Designing a minibinder for a bacterial DUF2321 domain-containing protein

Covering a protein surface displaces water, which suits nonpolar groups but leaves polar ones needing new partners. This site on a bacterial DUF2321 domain-containing protein presents both kinds, with hydrophobic, acidic and hydroxyl-bearing side chains spread over strands and loops. All structures and binding outcomes here are computed, not measured.

Target sequence: MSSFDIAQICLNGHVINDTYVKYPETNQKYCDKCGEKTIISCQNCHTDIRGYQYFENVISMSMVEPPSFCHECGKPYPWTEEKMAAAMELADLLDELTEQEKDDLKKSLDELVKDGPRTVVAATKFKRILSKTGPEIATGFKDILVDVVSETVKKSIWG

Starting binder: QNKYEVIKVRIFEFRFKGLNLILYVEDEDGNIEELELDMHDRRIDLYEGLRIIIDFKKNDIIKLN

The predicted pose of the binder on its target:
């Protein structure tokens, strides 16, 4: 039988403590890496953020990864929203792209993060549009999106 | 580097060094080893004499009762 503890995560997505309830000694109001405040619940529906998962005889040595979306209401967590907004702002700054290309790139971002049935098509379109940019821009998108897209998507777009 | 992805050992001593766990273990062949694991001190329910499997690929410790 398994259960979840609560994760305390800053607004930028740094996991502070994934055992907020059982081992509260490292709980903190503000992230000591970036200074942003910490939260323990979805900001839309207030459901606790899932932390460390307890199994009877197994101990994970890994800190949990911050989830991208709330499992109860489906709303993106603040760090997911910020990464999406940053990617869309970067897309708007690309003077070498037409307005239609910028729009297509932004639409692809939503499907890339959701990792659904159309994600492969979105990754293909995203890669095609990025081929019109330099490697610095492609790296910029990778740096923003690395934590919110799957490994398969990352390999498809950036190799 | 770990030559194997999974090892079975008995803990005869452990301590924390910041965020790292230092284990002093005996393997099935009687060899004594010091292992340093990135394990937060909040997971301190390991104890001396406990037999475990360390899965380095999954980054898991499995307690053997």
């Amino acid at each position: 039988m398994s259960s979840f503890d609560i994760a305390q995560i800053c607004l930028n997505g740094h996991v502070i403590n994934d055992t907020y309830v059982k081992y509260p000694e490292t709980n903190q109001k503000y992230c000591d890496k970036c200074g942003e405040k910490t939260i323990i619940s979805c900001q839309n529906c207030h459901t606790d953020i899932r932390g460390y998962q307890y199994f009877e005889n197994v101990i994970s040595m890994s800190m949990v990864e911050p989830p991208s979306f709330c499992h109860e209401c489906g709303k993106p967590y603040p760090w997911t929203e910020e990464k999406m907004a940053a990617a869309m702002e970067l897309a708007d700054l690309l003077d070498e792209l037409t307005e239609q290309e910028k729009d297509d790139l932004k639409k692809s971002l939503d499907e890339l993060v959701k990792d659904g049935p159309r994600t492969v098509v979105a990754a293909t379109k995203f890669k095609r549009i990025l081929s019109k940019t330099g490697p610095e821009i492609a790296t910029g998108f990778k740096d923003i999106l690395v934590d919110v897209v799957s490994e398969t998507v990352k390999k498809s777009i950036w190799g | 580097q770990n030559k194997y992805e999974v090892i079975k050992v008995r803990i005869f001593e452990f301590r924390f060094k910041g965020l790292n766990l230092i284990l002093y273990v005996e393997d099935e062949d009687g060899n004594i080893e010091e292992l340093e694991l990135d394990m937060h001190d909040r997971r301190i329910d390991l104890y001396e004499g406990l037999r475990i499997i360390i899965d380095f690929k999954k980054n898991d410790i499995i307690k053997l009762n």

Each trial makes one change to the reference, the best design so far, beginning with this 65-residue minibinder.

Problem 1. Is R42I a predicted improvement or a regression from the reference?

Solution. A large regression. Binder loop residue R42 forms a salt bridge with target D18 and rests against target Y23. Isoleucine cannot pair with a charge, which may explain why the variant has no reliable placement.

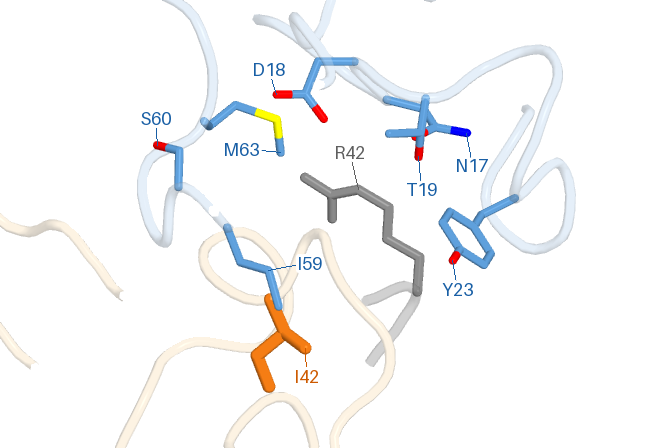
R42I overlaid on the reference pose near target D18, T19 and Y23, with the old side chain gray, the new one orange and target residues blue. The close-ups each come from a single predicted structure, whose polar contacts are dashed; the text counts only contacts that most of the models share.

Problem 2. Is I61L expected to bind better, worse or the same?

Solution. About the same, so the reference stays. On binder strand 5, either residue makes a backbone hydrogen bond with target I59. Leucine loses the packing against target M61, apparently at little cost.

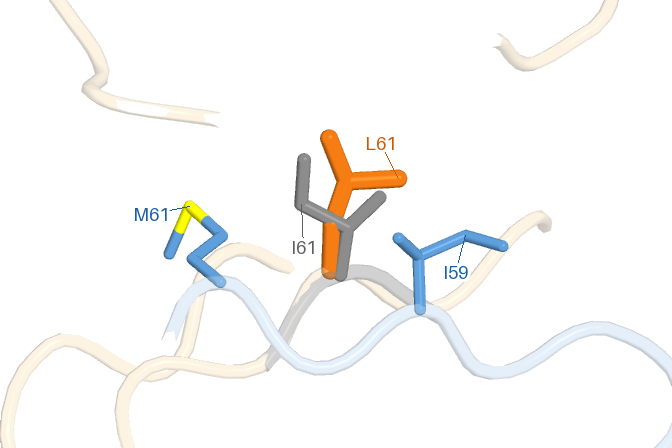
I61L beside target I59 and M61.

Problem 3. Does N59D outperform the reference in predicted binding?

Solution. No, it falls far short. Binder N59, on strand 5, pairs backbones with target M61, packs against it and hydrogen-bonds to target S62. The variant cannot be placed with confidence. Aspartate is similar in shape, so its charge is the likely trouble.

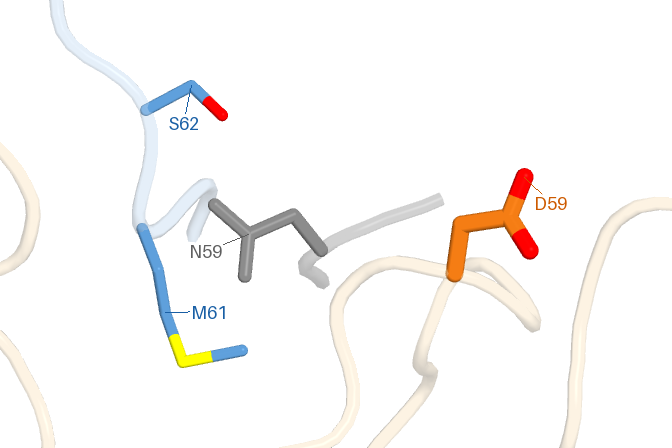
N59D overlaid on the reference pose, with target M61 and S62.

Problem 4. I54K: good idea or bad idea?

Solution. Bad idea; predicted binding drops sharply. Binder I54, on strand 4, only grazes target M61, yet lysine leaves no dependable pose. So slight a contact does not explain the loss; perhaps a charge here disturbs the binder's own packing.

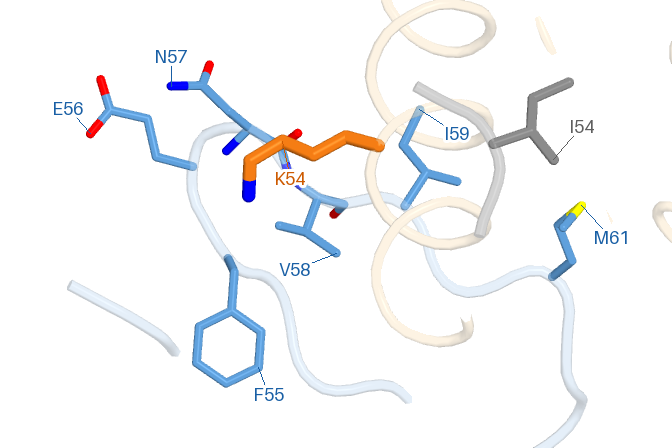
I54K overlaid on the reference pose, near target V58, I59 and M61.

Problem 5. Does R42V improve modelled binding or set it back?

Solution. It sets it far back. Valine cannot reproduce arginine's salt bridge to target D18 and has less reach toward target Y23. As with isoleucine, no convincing complex emerges.

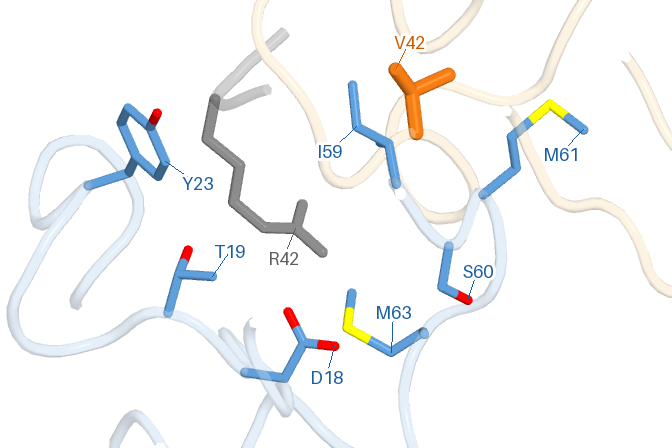
R42V overlaid on the reference pose, near target D18, T19 and Y23.

Problem 6. Is D38Y predicted to be better, worse or the same?

Solution. Worse. Binder D38, on strand 3, only brushes target M61, and with tyrosine the pose becomes uncertain. The contacts do not show why.

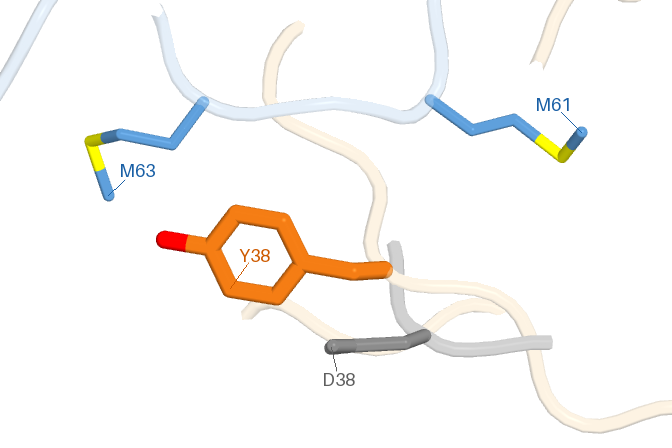
D38Y with target M61 and M63.

Problem 7. Is D60L expected to outperform the reference?

Solution. Yes, and it becomes the new reference. On binder strand 5, aspartate lies against target V58, whereas leucine lies against target S60. A nonpolar side chain probably costs less to shield from water here than a carboxylate.

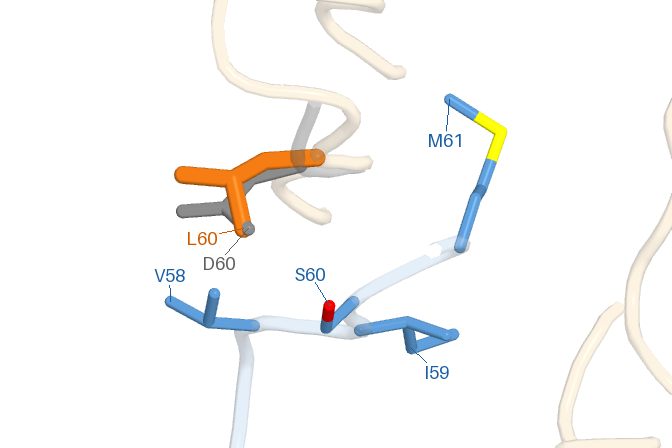
D60L beside target V58, I59, S60 and M61.

Problem 8. R42I, now alongside D60L: good idea or bad?

Solution. Bad; computed binding falls. In this reference, binder R42 bridges to target D18, packs against target T19 and Y52, and hydrogen-bonds to the backbone of target S60 and S62. Isoleucine holds no lasting contact, and the binder shifts.

Binder R43 takes up target D18 and T19, and binder D41 meets target M61, but binder L37, M39 and H40 lose their contacts with that methionine. A substitute salt bridge seems insufficient.

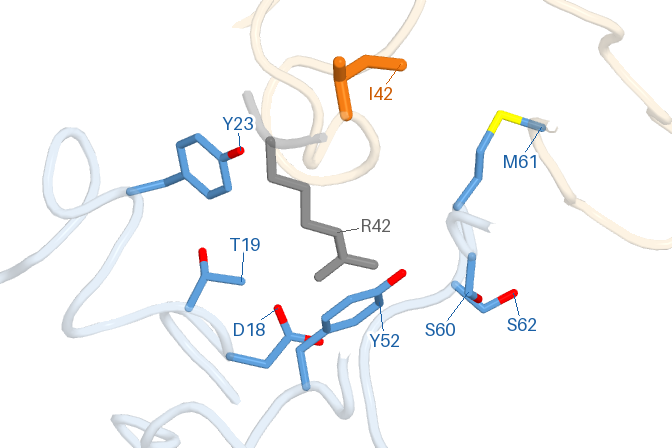
R42I among target D18, T19, Y52, S60, M61 and S62.

Problem 9. Is D41G an improvement or a regression in predicted binding?

Solution. An improvement, carried forward with D60L. Aspartate in this binder loop only skims target Y23, and glycine skims target Y23 and E25. Elsewhere, binder I61 gains packing against target I59. Glycine may let the loop settle, or may relieve repulsion from target E25.

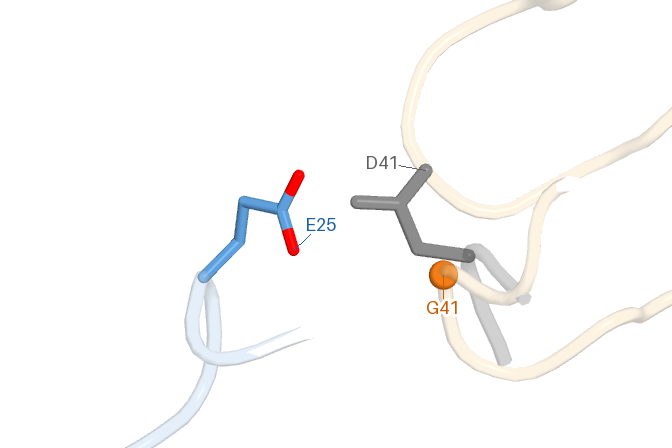
D41G near target E25.

Problem 10. Should we expect I61G to bind better, worse or the same?

Solution. Far worse, by prediction. Binder I61 now packs against target I59 and M61 besides making its backbone bond, and glycine yields no trustworthy pose. Since leucine is tolerated, hydrophobic bulk probably supports the strand pairing.

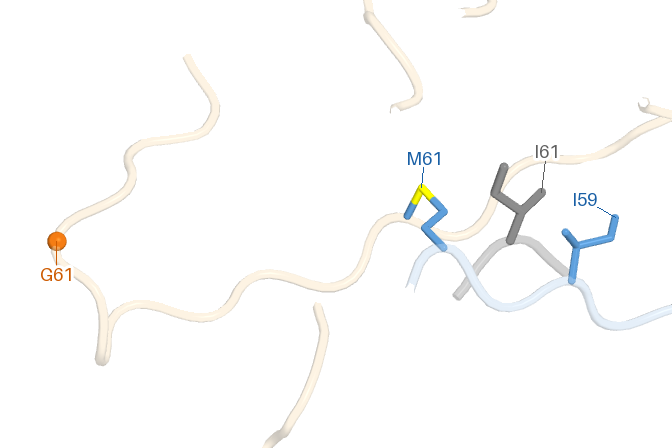
I61G overlaid on the reference pose, with target I59 and M61.

Problem 11. Does R43Y beat the reference in modelled binding?

Solution. No, they perform alike, and the change is not kept. Binder R43 leans on target Y23 and hydrogen-bonds to it through the binder's backbone. Tyrosine makes no persistent contact, so these interactions appear dispensable.

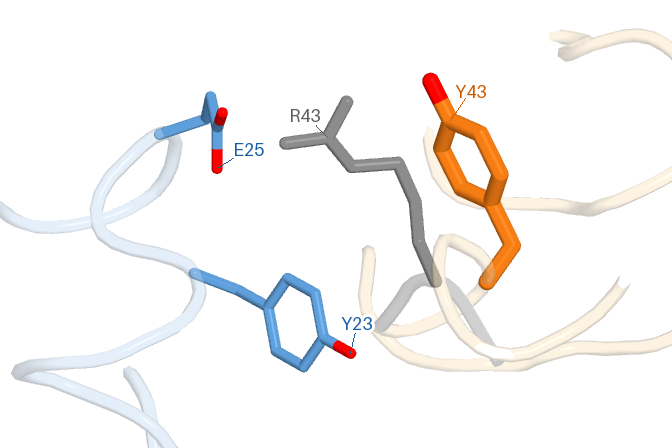
R43Y with target Y23 and E25.

Problem 12. Is R42N a good or a bad idea?

Solution. A bad one; predicted affinity declines. Asparagine hydrogen-bonds to target T19, and binder K63 gains packing against target N57. These apparently cannot replace arginine's salt bridge, packing and bonds to the target backbone.

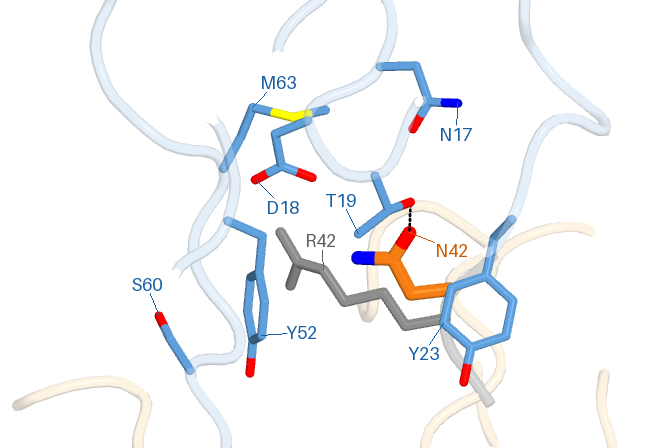
R42N among target D18, T19, Y23, Y52 and S60.

Problem 13. Is I44F a computed gain or a loss?

Solution. Neither; it is on par, and the reference stands. Both residues reach from the binder loop to target I59. Extra bulk brings no evident benefit, even though binder K63 adds packing against target N57.

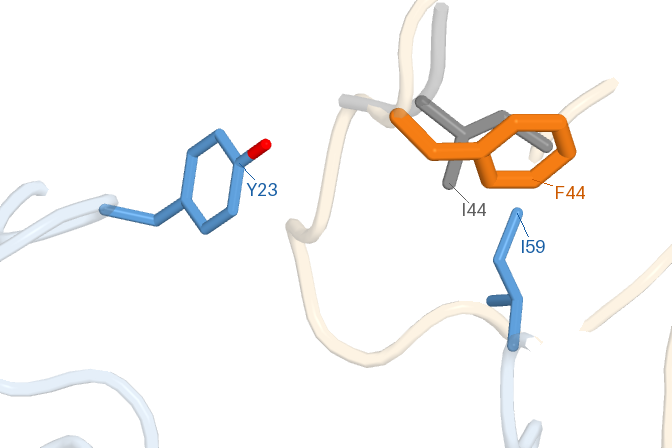
I44F with target Y23 and I59.

Problem 14. With D60L and D41G in place, is I54K better, worse or the same?

Solution. Predicted binding is again far worse. Isoleucine has only marginal contact with target M61, and the lysine variant finds no secure placement. This fits a structural role within the binder, without proving one.

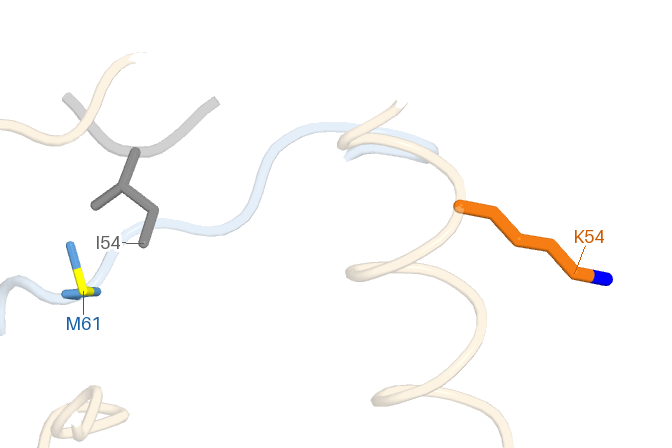
I54K overlaid on the reference pose, near target M61.

Problem 15. Is R42Q predicted to outperform the reference?

Solution. No, it underperforms. Glutamine merely brushes target D18, Y52 and S60 through M63. Binder L19 loses its packing against target T26, while binder K63 gains some against target N57. Polarity alone seems inadequate without arginine's reach and charge.

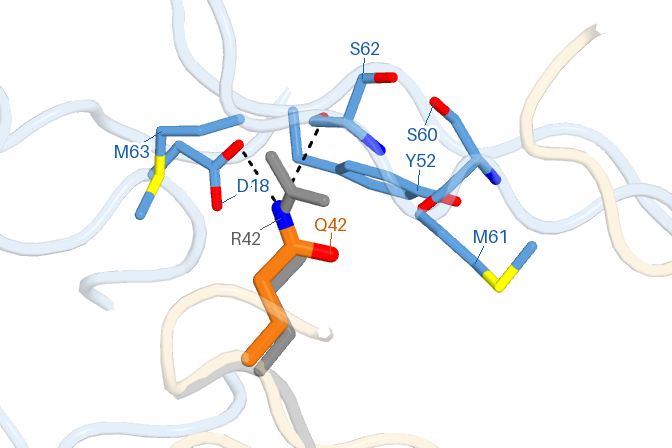
R42Q with the reference binder overlaid on the new pose, near target D18, Y52 and S60 through M63.

Problem 16. I44P: good idea or bad idea?

Solution. Good idea; predicted affinity rises, and the change joins the reference. Proline keeps the contact with target I59, and binder K63 gains packing against target N57. I44F shares both features without improving, so the benefit may come from proline restricting the loop's backbone.

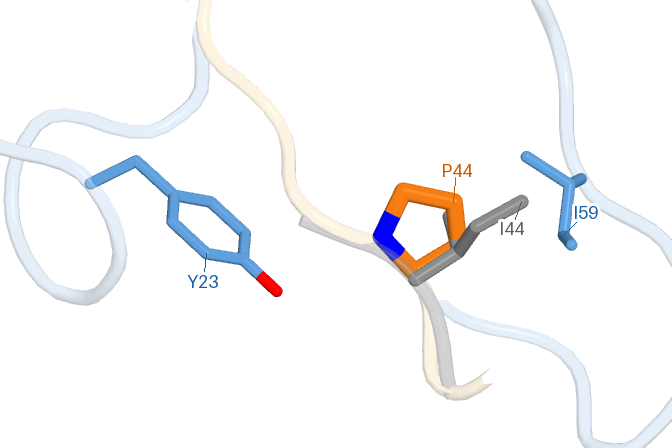
I44P with target Y23 and I59.

Problem 17. Is I61E an expected improvement or a regression?

Solution. A large regression. Isoleucine sits against target I59 and M61, while the glutamate variant has no credible pose. A carboxylate probably sheds water here without finding a compensating partner.

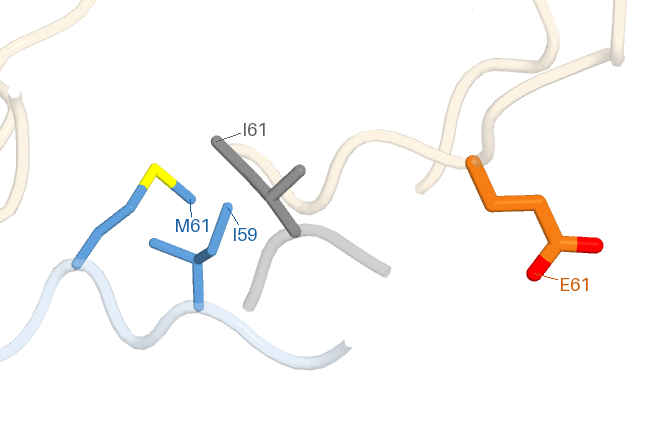
I61E overlaid on the reference pose, with target I59 and M61.

Problem 18. Is modelled binding better, worse or the same with N59M?

Solution. About the same, so asparagine stays. Methionine retains the backbone bond and packing with target M61 but loses the hydrogen bond to target S62. That bond appears optional, which supports charge as the difficulty with N59D.

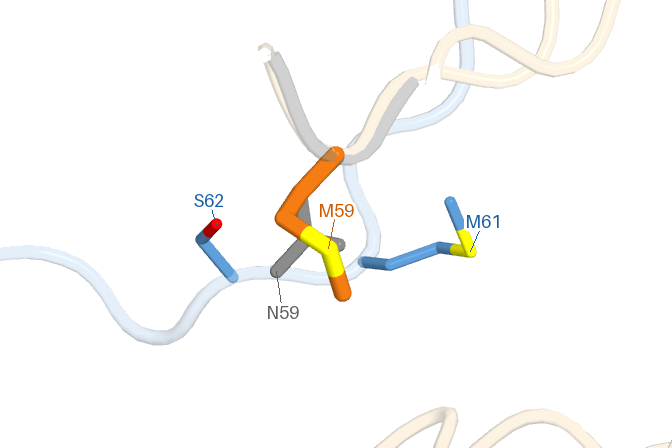
N59M with target M61 and S62.

The best design carries D41G, I44P and D60L. It is predicted to bind far better than the start, with a confidently modelled interface.

Final sequence: QNKYEVIKVRIFEFRFKGLNLILYVEDEDGNIEELELDMHGRRPDLYEGLRIIIDFKKNLIIKLN

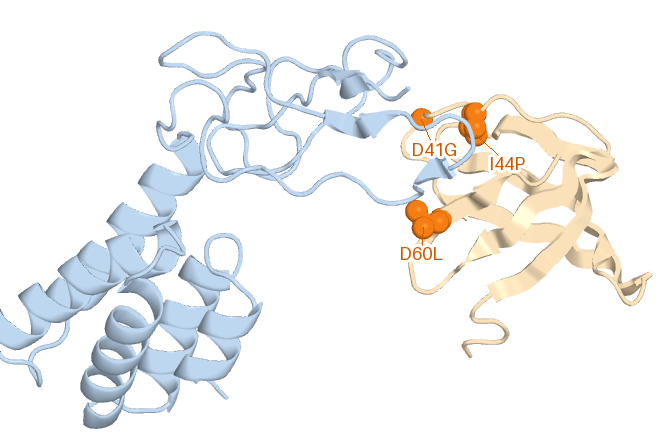
The final complex, with the target pale blue, the binder pale orange and side chains that differ from the start as orange spheres.

The predictions favor a binder strand whose positions 59, 61 and 63 pair backbones with target M61, I59 and N57, while binder L37 and M39 also cover target M61. Along that strand, position 59 accepts neutral asparagine or methionine, 60 prefers leucine to aspartate, and 61 suits isoleucine or leucine. Avoid acidic residues at all three, and glycine at 61.

In the binder's loop, the predictions favor arginine at 42, reaching target D18 and the backbone of target S60 and S62; every shorter, neutral replacement tried does worse. Around it, they favor glycine at 41 and proline at 44, while 43 tolerates tyrosine. Elsewhere in the binder, avoid lysine at 54 and tyrosine at 38, although the original residues hardly meet the target.